Designing a nanobody against an actinomycete ABM domain

An arginine, long and positively charged, stands where a short loop turns into a helix on an ABM domain-containing protein from Actinomycetes. It marks one side of the site this nanobody covers, which also takes in aspartates and nonpolar residues from two helical stretches. All the complexes here are models, and every binding outcome is a prediction drawn from them, not a measurement.

Target: MSTLVTAELFAQPGRGDDVAQLLLDILGESLKHEGCEDIRILRDQNDPDHVTGLTQWTEAHHYTDYLAWRTERGFTATFEAMLTRPLVLHYYDELYHGQGVAARNEQA

Starting nanobody: QVQLQESGGGLVQPGGSLRLSCAASGDIRRFYLMGWYRQSPGKQRELVATISRSGNPSHVYSVKGRFTISRENAKNAWYLQMNSLKPEDTGVYYCHAFSRSSPNSWGQGTQVTVSS

Numbering runs sequentially along each chain rather than following an antibody scheme. The nanobody's CDR1 loop meets target Leu22, Asp25 and Met82, CDR2 gathers around Arg15 and Asp18, and CDR3 reaches toward Phe75. Every swap is in the nanobody, and each mutant is compared with the parent sequence, the best design up to that point.

1. What do Tyr32Asp and Leu33Val in CDR1 do alongside Thr50Ser in CDR2? They are expected to reduce affinity sharply, and no reliable complex emerges. In the parent sequence, Tyr32 lies against target Leu22 and hydrogen bonds to Asp25, Leu33 touches Met82, and Thr50 bonds to Arg15. All three side chains shrink, and Asp32 may also repel the target's Asp25.

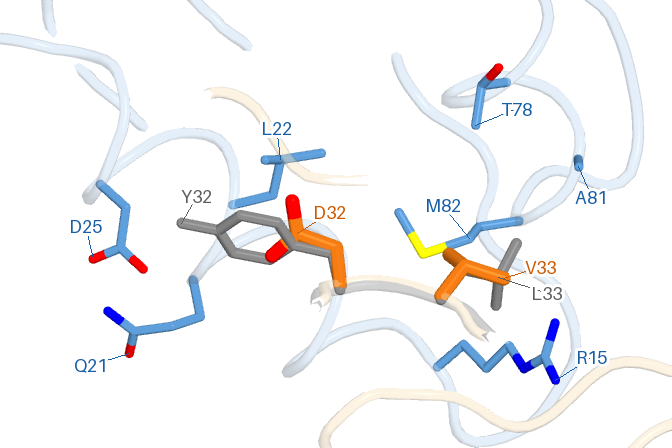
Leu33Val and Tyr32Asp overlaid on the parent pose near Leu22, Asp25 and Met82, with old side chains gray, new ones orange and target residues blue. Here and below, any dashes link polar atoms that lie close in one sampled model; only those that persist from model to model count as bonds in the text.

2. How does CDR3 take Arg100Leu, Ser101Asp and Ser102Asp? The trio is computed to be favorable and becomes the parent sequence. Arg100 bonds to the backbone of target Asp25 and rests on Ile26, whereas Leu100 settles against Phe75. Neither new aspartate holds a lasting contact, so the pairing of leucine with an aromatic ring is a plausible, though unisolated, source of the gain.

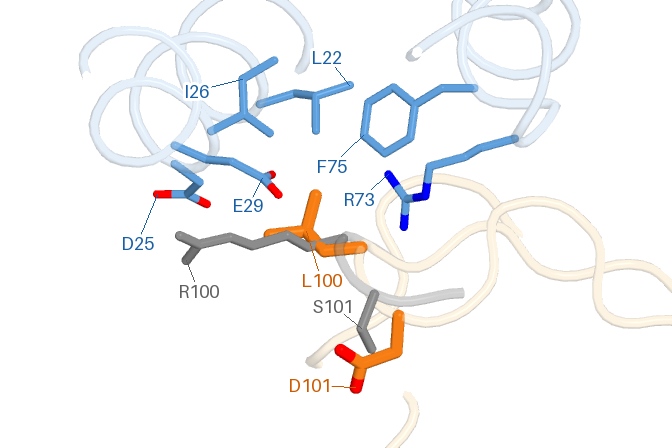
Arg100Leu and Ser101Asp with target Asp25, Ile26, Arg73 and Phe75.

3. What about Ser52Thr alone, in CDR2? It is expected to enhance affinity and is carried forward. Threonine keeps serine's hydrogen bond and packing with target Asp18 and adds contact with Arg15 and Met82, presumably through its extra methyl group. Elsewhere, nanobody Asn56 gains a bond to the backbone of target Gly14, and nanobody Phe98 reaches Gly74.

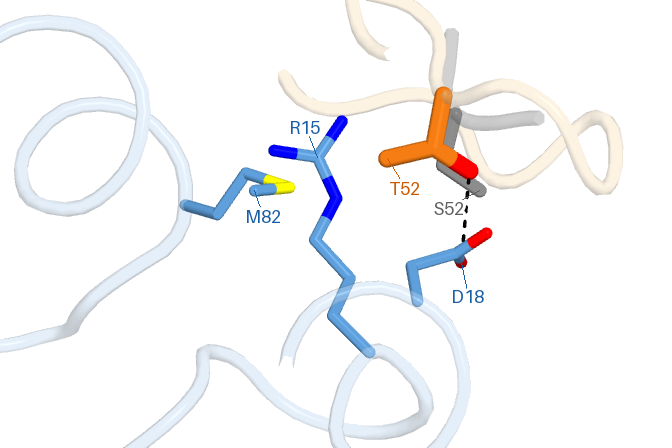
Ser52Thr among target Arg15, Asp18 and Met82.

4. Where does Ser58Gln in CDR2, with Asp101Ser and Pro103Lys in CDR3, leave the design? This mutant ranks higher and takes over as the parent sequence. Gln58 lies against target Gln12 and Arg15, which serine only grazes. Lys103 packs against Arg73 and Phase-neighbor Phe75, where proline by now just brushes Arg73, and the restored Ser101 makes no stable contact. Nanobody Asn56 shifts its bond from Gly14 to the Pro13 backbone, while Phe98 lets go of Leu22. Longer reach at 58 and 103 may be what helps.

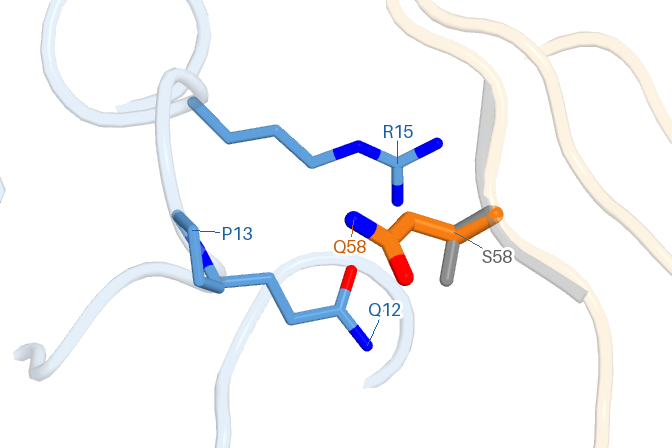
Ser58Gln beside target Gln12, Pro13 and Arg15.

5. What follows from Tyr32Leu, Phe98Asn and Leu100Thr? The combination is predicted to be very damaging, with no trustworthy pose. Phe98 normally covers target Gly74, Phe75 and Thr78, and Leu100 shares Phe75. Smaller polar residues probably suit that patch poorly, and leucine at 32 cannot replace tyrosine's hydrogen bond to Asp25.

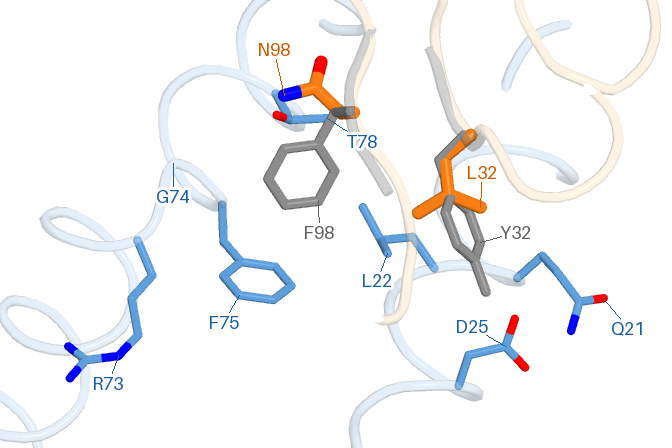
Phe98Asn and Tyr32Leu overlaid on the parent pose near target Leu22, Asp25, Phe75 and Thr78.

6. How do Leu33Gly, Thr52Ser and Phe98Arg fare? They rank far lower, and the model finds no convincing placement. Glycine removes the side chain that touches target Thr78 and Met82, serine undoes the earlier gain at 52, and arginine brings charge to the Phe75 patch. Any of these could contribute.

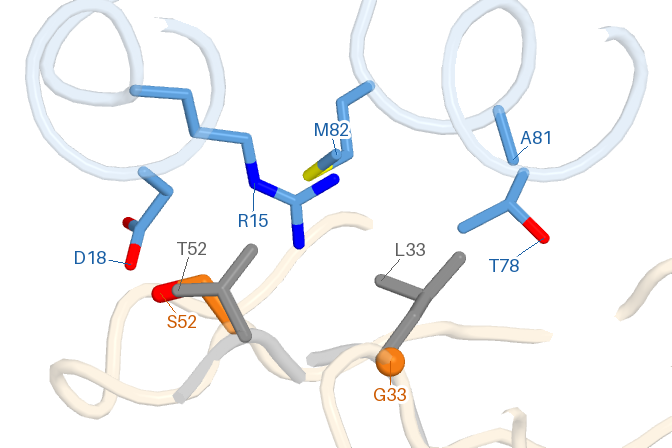
Thr52Ser and Leu33Gly overlaid on the parent pose near target Asp18, Thr78 and Met82.

7. What happens with Arg53Ala in CDR2? It is predicted to be tolerated, ranking about level, and the parent sequence stays. Arg53 forms a salt bridge with target Asp25, while alanine merely skims Asp18. The bridge apparently adds little, perhaps because pairing the charges barely repays the cost of stripping their water.

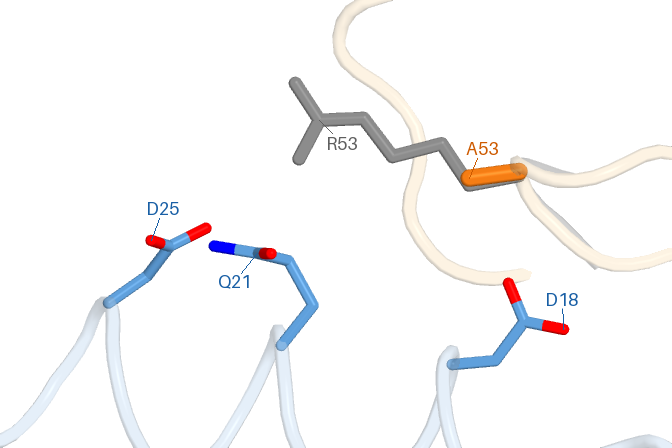
Arg53Ala with target Asp18, Gln21 and Asp25.

8. And Leu100Ser by itself? This swap is expected to reduce affinity greatly. Serine still touches target Phe75, so the contacts alone do not explain the drop. A reasonable inference is that a small polar side chain buries much less of the ring than leucine does.

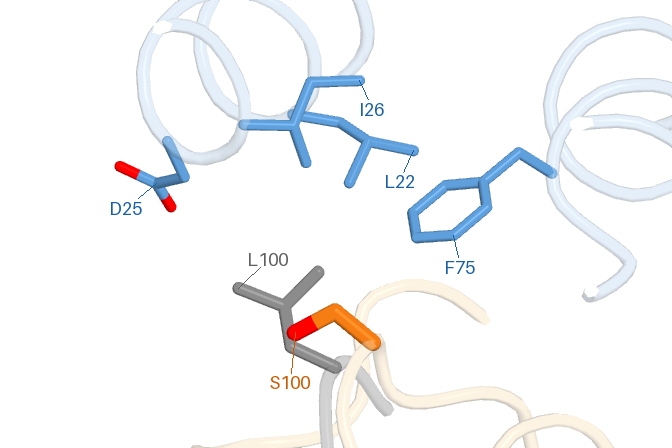
Leu100Ser near target Leu22, Ile26 and Phe75.

9. What comes of Thr50Val, Thr52Val and Phe98Leu? The set is computed to be highly unfavorable, and the nanobody adopts a different pose. Val50 touches target Thr78 instead of bonding to Arg15, Val52 keeps only Met82, and Leu98 sits against Arg73 and Phe75. Valine has threonine's shape without its hydroxyl, so lost hydrogen bonds to Arg15 and Asp18 may help drive the move.

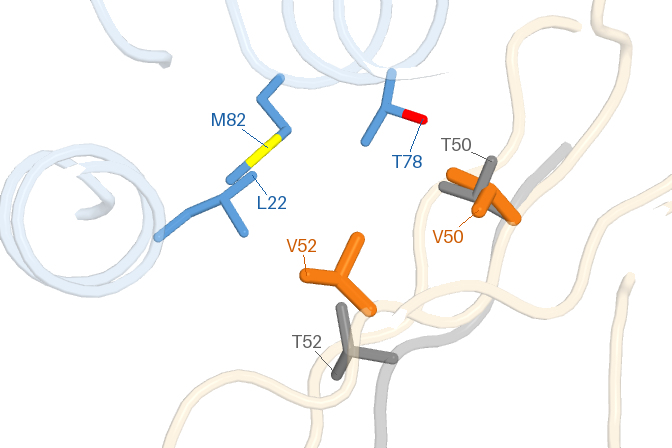
Thr52Val and Thr50Val near target Leu22, Thr78 and Met82, with the old binder laid onto the new pose.

10. What is the effect of Thr52Tyr, Phe98His and Asn104His? The mutant ranks far below the parent sequence and lacks a dependable pose. Tyrosine may be too bulky for the space among target Arg15, Asp18 and Met82, and histidine offers Phe75 a more polar ring. Asn104, in CDR3, has only glancing contact with Gly74 and Thr78 to lose.

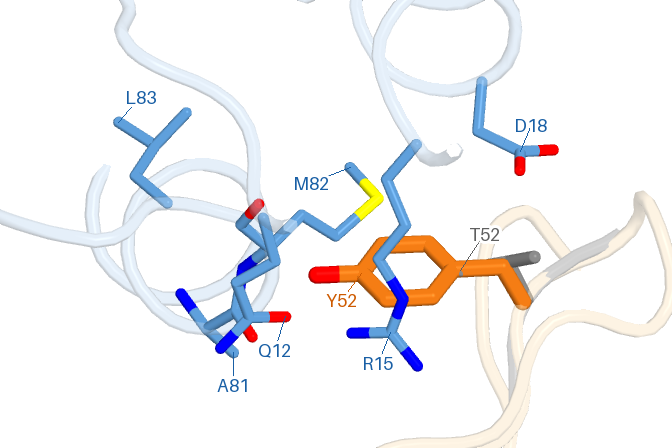
Thr52Tyr overlaid on the parent pose near target Arg15, Asp18 and Met82.

11. How about Thr52Ser, Arg53Gly and Phe98Ala? Predicted affinity falls steeply, and the placement is uncertain. Since alanine is tolerated at 53, the missing salt bridge is an unlikely cause, though glycine could loosen the loop. Losing the ring that covers target Phe75, along with the methyl at 52, seems more important.

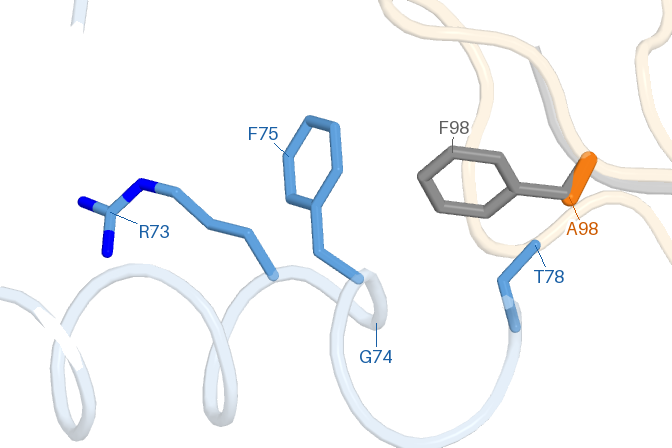
Phe98Ala overlaid on the parent pose near target Gly74, Phe75 and Thr78.

12. What do Leu33Phe, Thr52Asn and Arg53Lys bring? They are computed to be strongly unfavorable, again without a credible complex. Lysine preserves the charge facing target Asp25. The other two swaps reshape side chains that both touch Met82, and may crowd it.

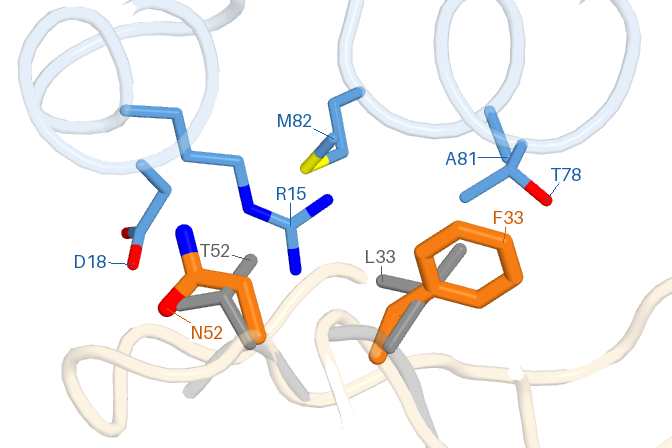
Leu33Phe and Thr52Asn overlaid on the parent pose near target Asp18, Thr78 and Met82.

13. Where do Leu33Val, Lys103Ser and Asn104Gln land? They rank lower than the parent sequence. Val33 still touches target Thr78 and Met82, and Gln104 now rests on Gly74. Ser103 trades lysine's packing against Arg73 and Phe75 for a hydrogen bond to the Arg73 backbone. Shorter side chains at 33 and 103 may bury less surface.

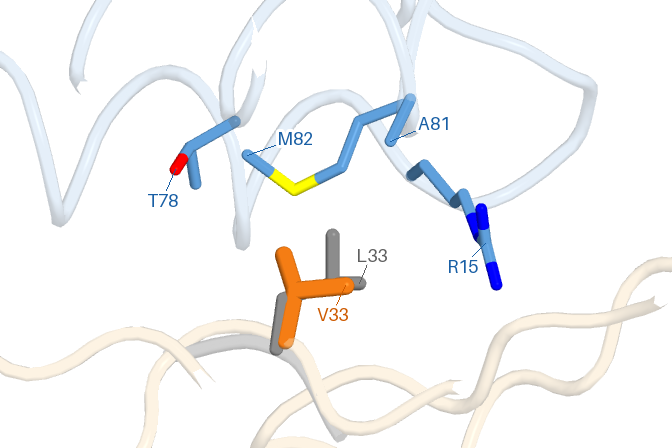
Leu33Val beside target Thr78, Ala81 and Met82.

14. What if the rings are rearranged by Tyr32Phe, Phe98Ala and Leu100Phe? A large reduction in affinity is expected. Phe32 loses the bond to target Asp25 and lies against Leu22, Thr78 and Met82. Ala98 retains only Thr78, and Phe100 turns to Leu22 and Asp25, so neither covers Phe75. CDR2 shifts too: Thr52 leaves Met82 and Ser54 loses its backbone bond to Asp18, while Asn56 and Gln58 make new bonds to the Gly14 and Pro13 backbone. The fresh contacts apparently fail to compensate.

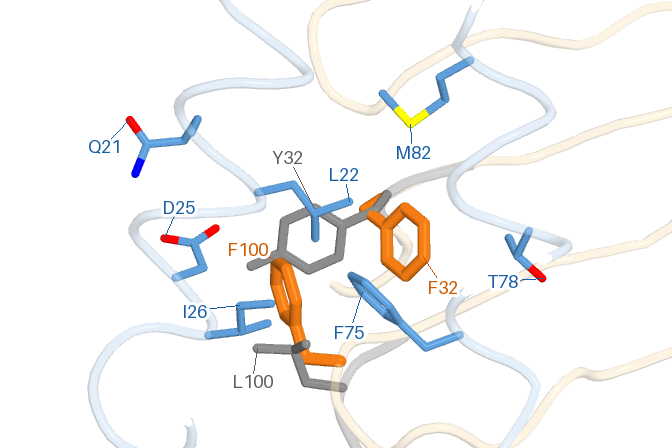
Tyr32Phe and Leu100Phe with target Leu22, Asp25, Phe75 and Met82.

15. How do Pro57Gln, Phe98Tyr and Leu100Trp turn out? They are predicted to be severely damaging, and no pose is well supported. Both CDR3 swaps add bulk around target Phe75, possibly more than fits. Pro57 hardly touches Arg15, but replacing it could relax CDR2.

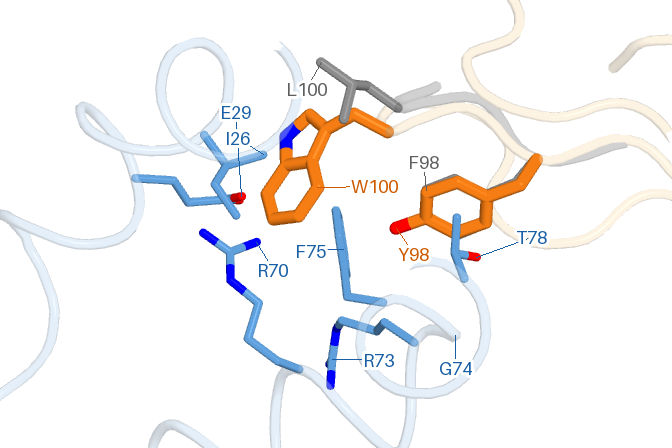
Phe98Tyr and Leu100Trp overlaid on the parent pose near target Ile26, Arg73 and Phe75.

16. What results from Thr52Ser, Ser54Gly and Lys103Pro? This mutant ranks much lower. Ser52 loses target Met82, and Gly54 keeps the backbone bond to Asp18 but lacks the hydroxyl that also bonds there. Pro103 leaves Arg73 for Gly74 and Thr78 while keeping Phe75. Nanobody Leu33 slips off Thr78, and Phe98 exchanges Gly74 for Leu22. A looser hold on Asp18 is one possible contributor.

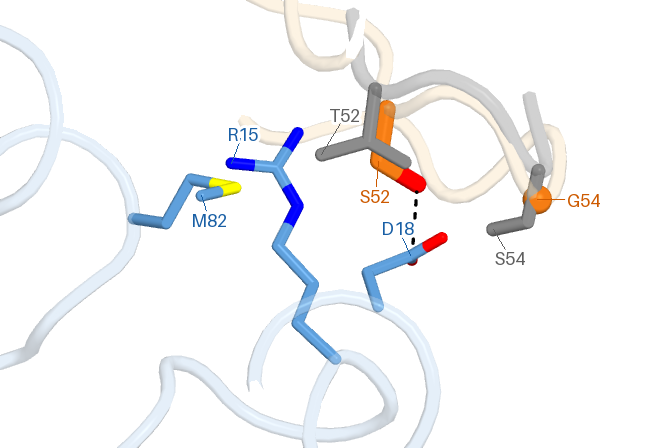
Thr52Ser and Ser54Gly with target Arg15, Asp18 and Met82.

17. What about Thr52Ser, Ser54Thr and Leu100Pro? The combination is computed to be unfavorable. Thr54 preserves the bonding to target Asp18 and adds packing, while Pro100 touches Leu22 and Ile26 as well as Phe75. Ser52, however, loses Arg15 and Met82. That reversal could account for the decline, although proline may also constrain CDR3.

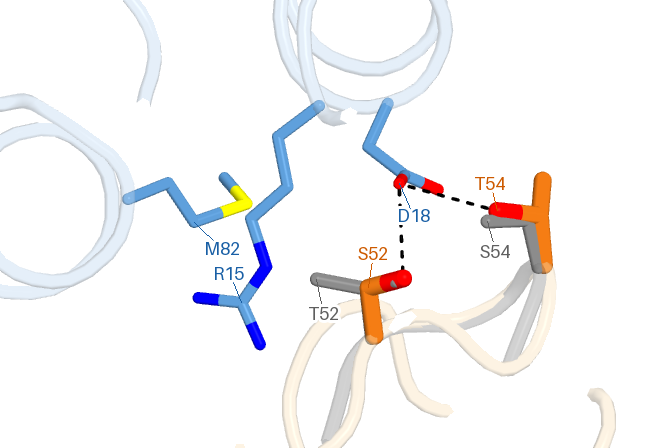
Thr52Ser and Ser54Thr with target Arg15, Asp18 and Met82.

The best design overall is the fourth mutant, which ranks far above the start and has a confidently modeled interface. It carries Ser52Thr, Ser58Gln, Arg100Leu, Ser102Asp and Pro103Lys.

Final nanobody: QVQLQESGGGLVQPGGSLRLSCAASGDIRRFYLMGWYRQSPGKQRELVATITRSGNPQHVYSVKGRFTISRENAKNAWYLQMNSLKPEDTGVYYCHAFSLSDKNSWGQGTQVTVSS

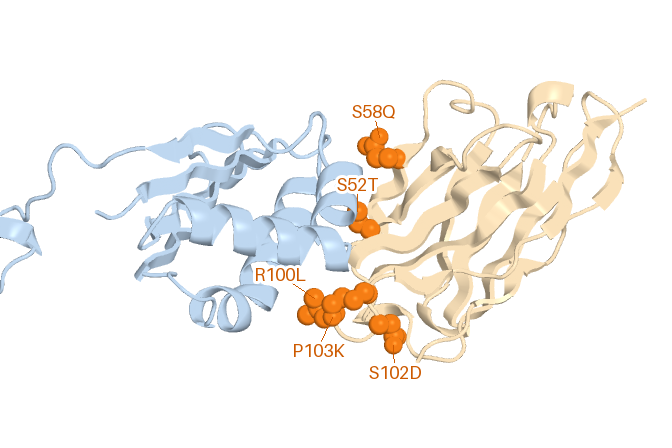
The whole final complex, with the target pale blue, the nanobody pale orange and side chains that differ from the start as orange spheres.

The predictions favor compact hydrogen-bonding residues around target Arg15 and Asp18: nanobody Thr50, Thr52, Ser54 and Asn56, with Gln58 reaching Gln12. Around target Phe75 they favor nonpolar cover from Phe98 and Leu100, flanked by the long side chain of Lys103. Tyr32 supplies a ring and hydroxyl for target Leu22 and Asp25, and Leu33 supplies nonpolar contact with Thr78 and Met82.

Single swaps give the firmest lessons: threonine is preferred to serine at 52, leucine is strongly preferred to serine at 100, and the salt bridge from 53 appears optional. The combined swaps suggest, less certainly, that a design should avoid replacing Tyr32 or Phe98, resizing Leu33, removing the CDR2 hydroxyls, or putting bulky rings at 52 and 100.